Researcher: The target is a putative ester cyclase from Kribbella.

Target sequence: MDHETAEDFYRRYMERCNAHRFDELDEFVHQDVRINDEPAGLDQYAAGLRAMVAPFVDYRWQVLELLVDGDRLAARFNDTGVLRDGRKLETQEFAVYHLDDGKIAEVRGVWVKADTSVLNQLDDA

Starting minibinder sequence: GRKFVKNLAKKDPKNRKEKKKLVKEAIKEAPNLDAEEMLEVLKIVLKKIGLFDEEEIEKIVEPYRDALINGGMTPSQKRQLFIRGLIMFLKLLQ

Structure prediction before any mutation:
């Protein structure tokens, strides 16, 4: 996939996500999508997005950078969530994608500056 | 486990630091919780952090209920969804 085609695909995908039309992601995402190296599926991916945005009256992803290498995409974006009382959460997120047959087949995502120390402790369980 | 859920419900965090500690304790317990317990913990945490009213809490929890109970997830996937949610709540306390 060339860069211009990948940019158009990702822009349209992000527009769909920013409209919170999570029931309409099948145009962009495979039914068998893997998330963070685990089998998941499109329904589970959409459920995660619904869960992520649920605390906010508005939640937006703004693409800051997109890198393309064949069927792989890497994106950095700024997430902005707005609470009912007007308070805003802003954080950066990276996501790496593998496309198969023109749709997202794998996605890995991380939030910048998340407190992840507790996740290391879970490896002991 | 049920003991953790009961003990968590009794906590009364007074400030942002204590609220963050409560969320971190919940994250650590994830391997020891079943899906129903995860939902109860999410509700308790949302009540204790004090950012949302009861109507909002139910709206926040509903997508978790759908995924954790009805979504056909493995235990590992349920744990990851639960932890990701709690990390989001932790970020709200930053």
């Amino acid at each position: 996939m060339d860069h211009e085609t990948a940019e158009d695909f990702y822009r349209r995908y992000m527009e769909r996500c920013n409209a919170h039309r999570f029931d309409e992601l099948d145009e962009f995402v495979h039914q068998d999508v893997r998330i963070n190296d685990e089998p998941a599926g499109l329904d589970q991916y959409a459920a995660g997005l619904r869960a992520m945005v649920a605390p906010f009256v508005d939640y937006r992803w703004q693409v800051l950078e997109l890198l393309v290498d064949g069927d792989r995409l890497a994106a950095r974006f700024n997430d902005t969530g707005v609470l009912r009382d007007g308070r805003k959460l802003e954080t950066q997120e990276f996501a790496v994608y593998h496309l198969d047959d023109g749709k997202i087949a794998e996605v890995r995502g991380v939030w910048v500056k998340a407190d992840t120390s507790v996740l290391n402790q879970l490896d002991d369980a | 486990g049920r003991k953790f859920v009961k003990n968590l419900a009794k906590k009364d965090p007074k400030n942002r630091k204590e609220k963050k500690k409560l969320v971190k304790e919940a994250i650590k317990e994830a391997p020891n919780l079943d899906a129903e317990e995860m939902l109860e913990v999410l509700k308790i945490v949302l009540k204790k952090i004090g950012l949302f009213d009861e109507e909002e809490i139910e709206k926040i929890v509903e997508p978790y209920r759908d995924a954790l109970i009805n979504g056909g997830m493995t235990p590992s996937q349920k744990r990851q969804l639960f932890i990701r949610g709690l990390i989001m709540f932790l970020k709200l306390l930053q």

Modeller: All structures and outcomes here are computed predictions, with no binding measurements behind them.

Researcher: What does the binder mutation I60→W do?

Modeller: Predicted affinity is far lower. In helix 4, I60 rests against target A54 and P55. Tryptophan keeps only P55, and binder D53 loses its salt bridge to target R84. The large ring probably displaces its neighbours.

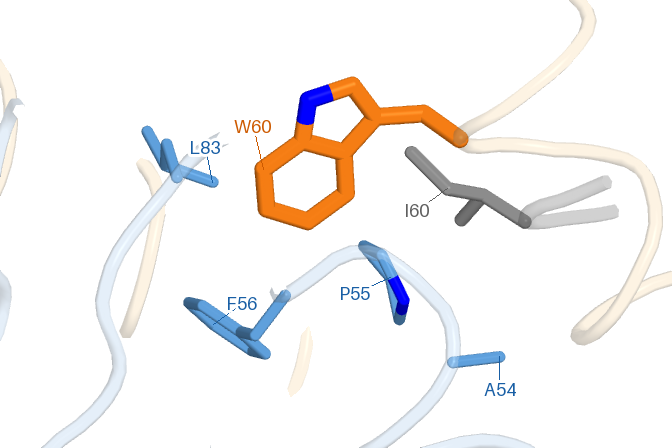
I60→W, with the old side chain gray, the new one orange, and target A54, P55, F56 and L83 blue. These views use one predicted model apiece and draw its polar contacts as dashes; the text goes by what most predictions agree on, which may be fewer bonds.

Researcher: And F52→A, in the preceding loop?

Modeller: It is predicted to be tolerated, with no real gain, so the parent sequence stays. Alanine gives up the ring's contacts with target P55 and L83. New hydrogen bonds, from binder G50 to target R87 and binder Y64 to target A51, may compensate.

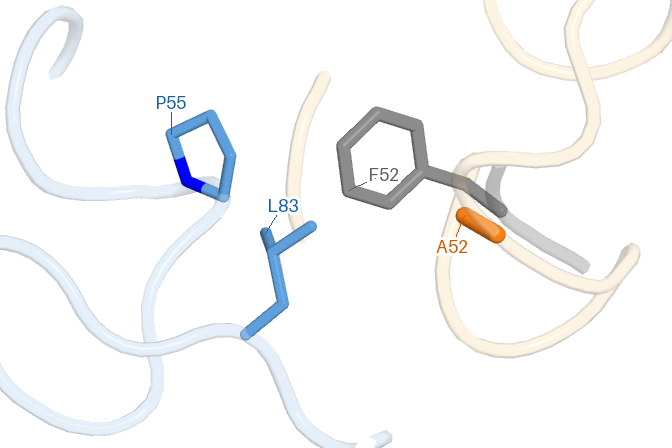
F52→A beside target P55 and L83.

Researcher: What about I60→L?

Modeller: This mutant ranks far lower. It has no reliable placement on the target, so its contacts cannot be read. Since tryptophan also fares badly, the fit against target A54 and P55 may depend on isoleucine's particular shape.

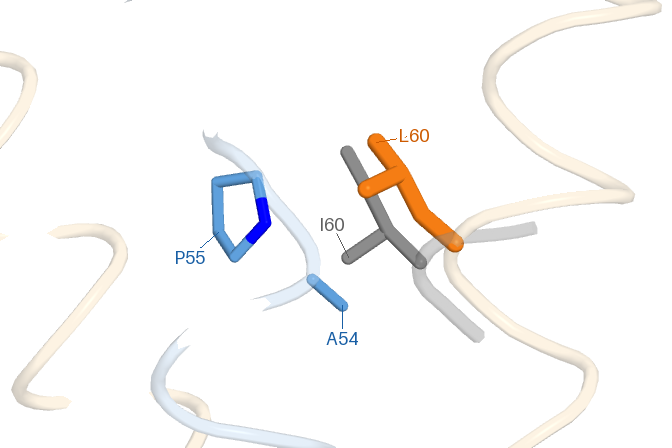
I60→L with target A54 and P55.

Researcher: How does L92→Q fare, in helix 5?

Modeller: It is predicted to be severely damaging. Leucine sits against a hydrophobic patch of target F56, L83 and L89, which plausibly suits a polar amide poorly. The mutant's binding geometry is too uncertain to confirm that.

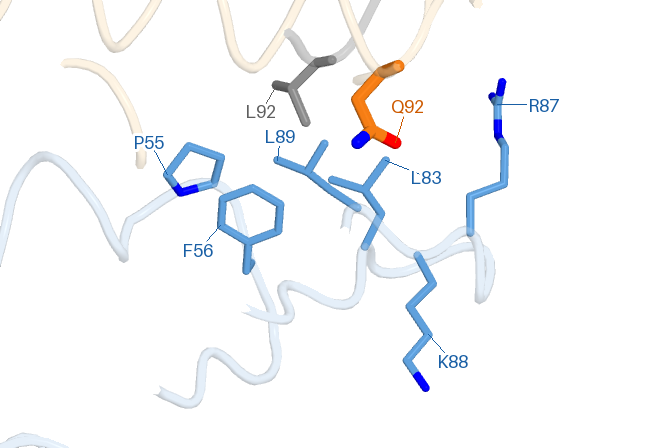
L92→Q among target residues including F56, L83 and L89.

Researcher: And the loop mutation L51→S?

Modeller: That is computed to be strongly unfavorable. Either side chain only grazes target R87, so direct contacts explain little. Binder F52 loses target P55 and binder D53 loses its salt bridge, suggesting that leucine helps position the loop.

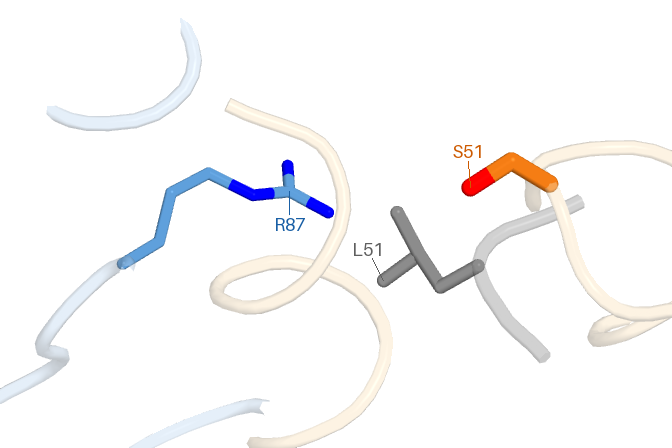
L51→S next to target R87.

Researcher: What happens with E56→L, in helix 4?

Modeller: Predicted affinity is lower. Leucine still lies against target R84 but cannot form glutamate's salt bridge with it. Contacts gained elsewhere apparently do not make up the loss.

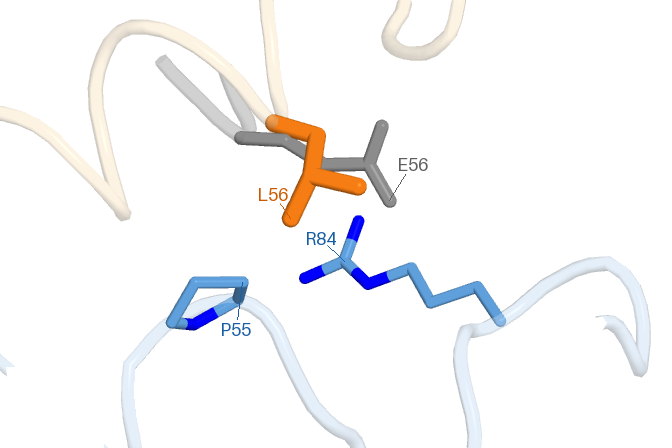
E56→L with target P55 and R84.

Researcher: And E56→R?

Modeller: It ranks about level, and the parent sequence keeps E56. Arginine leaves target R84, instead touching target P55 and hydrogen bonding to the backbone of A54. This position seems to need a polar interaction, though not necessarily the salt bridge.

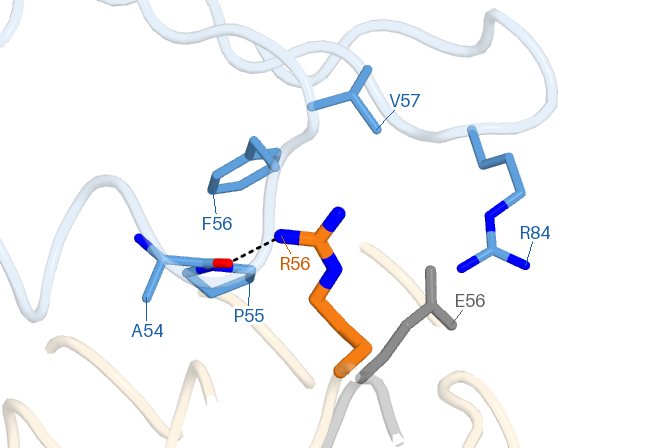
E56→R with target A54, P55, F56, V57 and R84.

Researcher: What does T74→S do, in the loop before helix 5?

Modeller: It is computed to be favorable and joins the parent sequence. Threonine has no lasting target contact, whereas serine hydrogen bonds to target E38. Binder Q77, Q80 and F89 gain contacts with target E38, N36 and P55, respectively, although binder I60 loses target A54. Dropping the methyl group may let the hydroxyl approach the carboxylate.

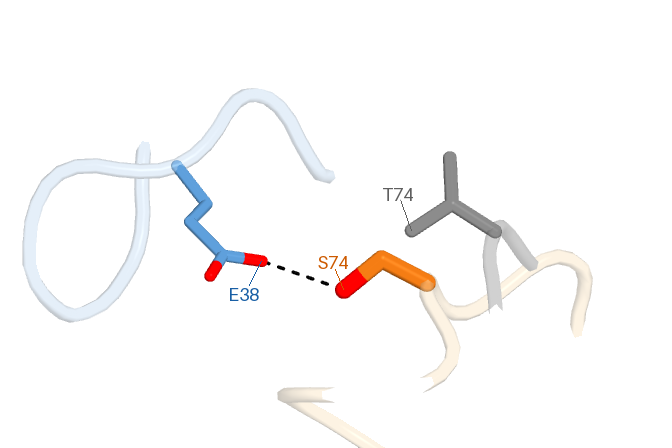
T74→S beside target E38.

Researcher: What about M88→N, in helix 5?

Modeller: Predicted affinity is higher, and the mutation is carried forward. Methionine touches target M52, P55, F56, L89 and W111, while asparagine keeps only L89. However, binder R84 gains a salt bridge to target D79, binder K91 hydrogen bonds to target T91, and binder L81 reaches target G48. The shorter side chain may let the whole helix settle better.

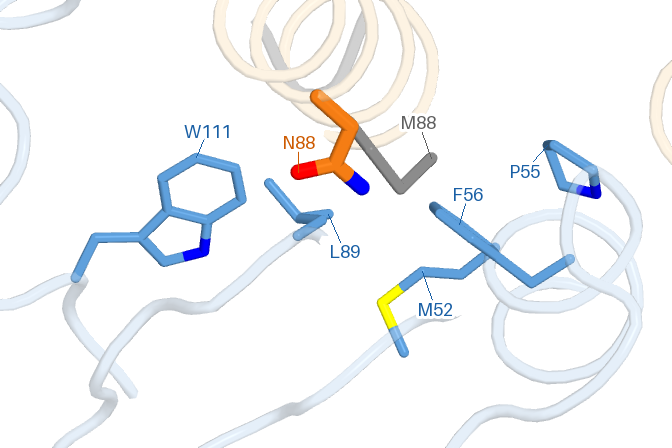
M88→N with target M52, P55, F56, L89 and W111.

Researcher: And P63→A, in helix 4?

Modeller: This mutant ranks higher and becomes the parent sequence. Alanine keeps proline's contact with target A51 and loses R50. Binder I60 regains target A54, and binder L51 meets target L83. Proline lacks the backbone NH that helices use, so replacing it may relax this one.

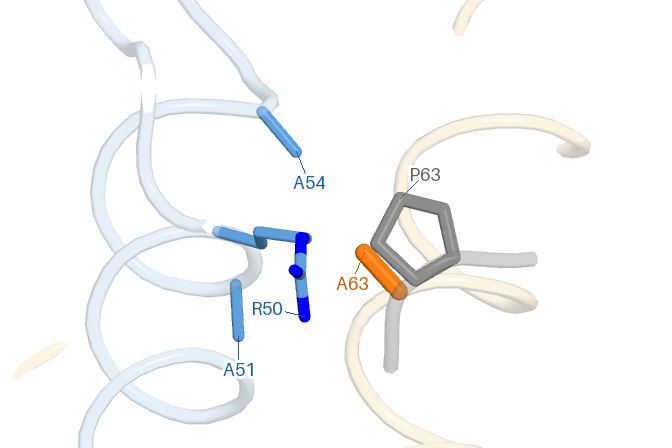
P63→A near target R50, A51 and A54.

Researcher: How does the loop mutation G72→L fare?

Modeller: It is computed to be neutral and is not kept. Glycine only brushes target Q44. Leucine makes fuller contact, but a hydrophobic group probably gains little against that polar side chain.

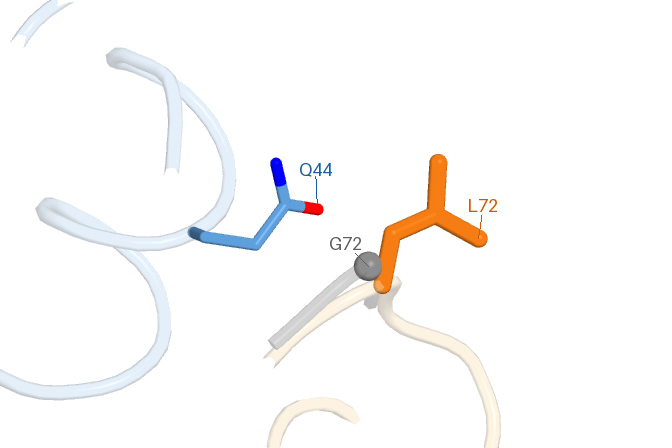
G72→L beside target Q44.

Researcher: And S76→D, in helix 5?

Modeller: It is predicted to be tolerated, but the parent sequence keeps serine, which only skims target E38. Aspartate puts a like charge near that glutamate, and binder D53 loses its salt bridge. The contacts do not explain why this costs so little.

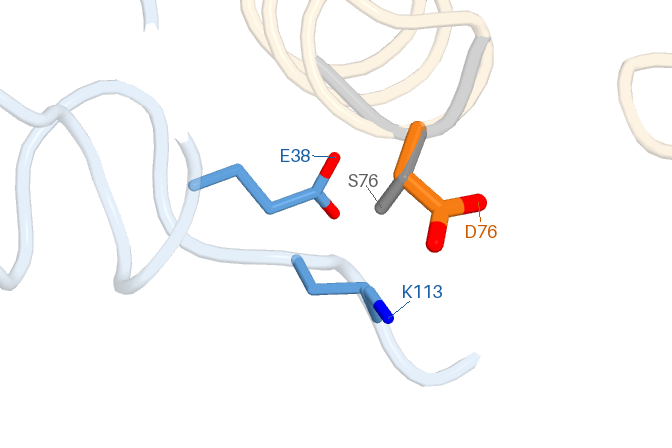
S76→D with target E38 and K113.

Researcher: What does L51→R do?

Modeller: It ranks lower. Leucine's contact with target L83 gives way to a salt bridge with target D85, but the new charge also sits near target R87, and binder L92 loses target F56. Taken with the serine mutant, this suggests a preference for a hydrophobic residue here.

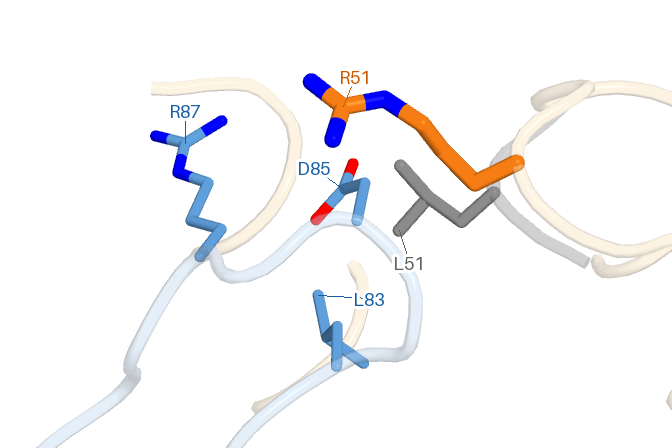
L51→R with target L83, D85 and R87.

Researcher: What about K28→Y, in helix 2?

Modeller: Predicted affinity is essentially unchanged, so lysine stays. Neither residue engages the target consistently. Binder K91 gains a salt bridge to target D115, without evident benefit.

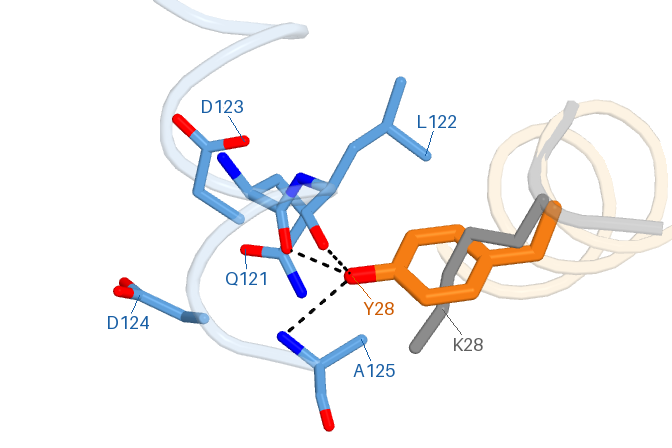
K28→Y with target residues Q121 through A125.

Researcher: And G72→A?

Modeller: It ranks alongside the parent sequence and is not adopted. The glancing contact with target Q44 becomes a backbone hydrogen bond, while binder L51 loses target L83. As with leucine, closer contact here seems to add little.

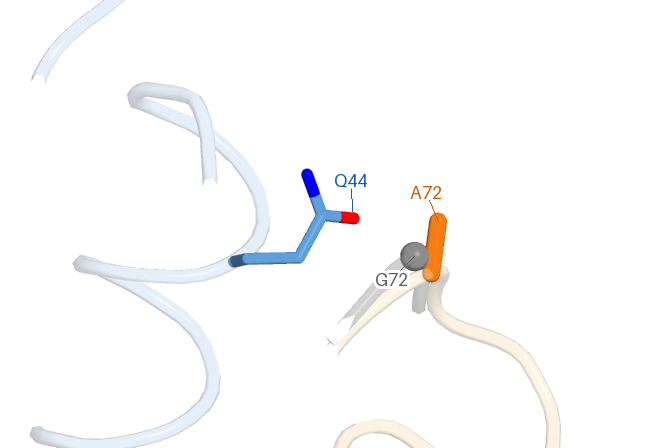
G72→A next to target Q44.

Researcher: What happens with L81→R, in helix 5?

Modeller: It is predicted to be damaging, so leucine stays. Leucine nestles among target G48, A51, M52 and W111, and arginine retains only G48. A charged group probably cannot settle into that nonpolar surface.

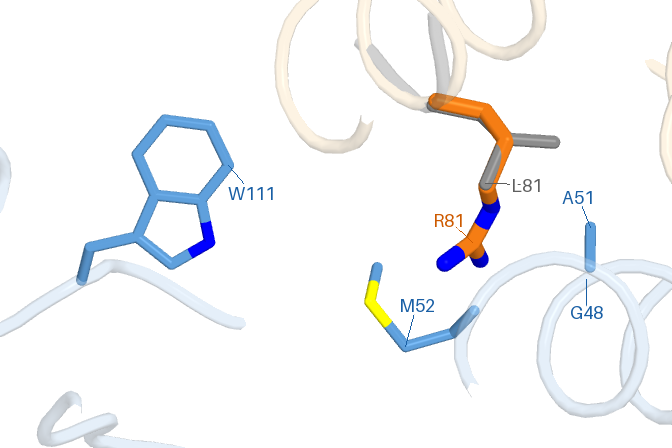
L81→R with target G48, A51, M52 and W111.

Researcher: Which design is best overall?

Modeller: The one combining T74→S, M88→N and P63→A. It ranks far higher than the start, and its interface is predicted with confidence.

Final sequence: GRKFVKNLAKKDPKNRKEKKKLVKEAIKEAPNLDAEEMLEVLKIVLKKIGLFDEEEIEKIVEAYRDALINGGMSPSQKRQLFIRGLINFLKLLQ

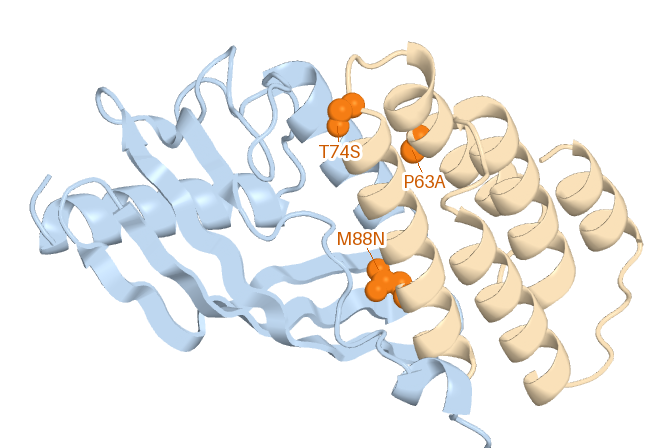
The final complex, with the target pale blue, the binder pale orange, and side chains that differ from the start as orange spheres.

Researcher: What does this target want from a binder?

Modeller: The predictions favor well-fitted aliphatic side chains on its nonpolar patches: binder I60 on target A54 and P55, L81 against target M52 and W111, L92 on target F56, L83 and L89, and L51 beside target L83.

Around these, they favor polar partners: serine at binder position 74 for target E38, and a residue at 56 that can form a salt bridge or hydrogen bond. Binder R84 pairs with target D79 and E93, though no mutant tests it. In the binder's helices, alanine is preferred to proline at 63, and asparagine to methionine at 88, even though each touches less of the target. Binder positions 28, 52, 72 and 76 accept the substitutions tried, without benefit.

The predictions argue against added bulk or altered branching at binder position 60, polar or charged residues at 51, 81 and 92, and a purely hydrophobic side chain at 56.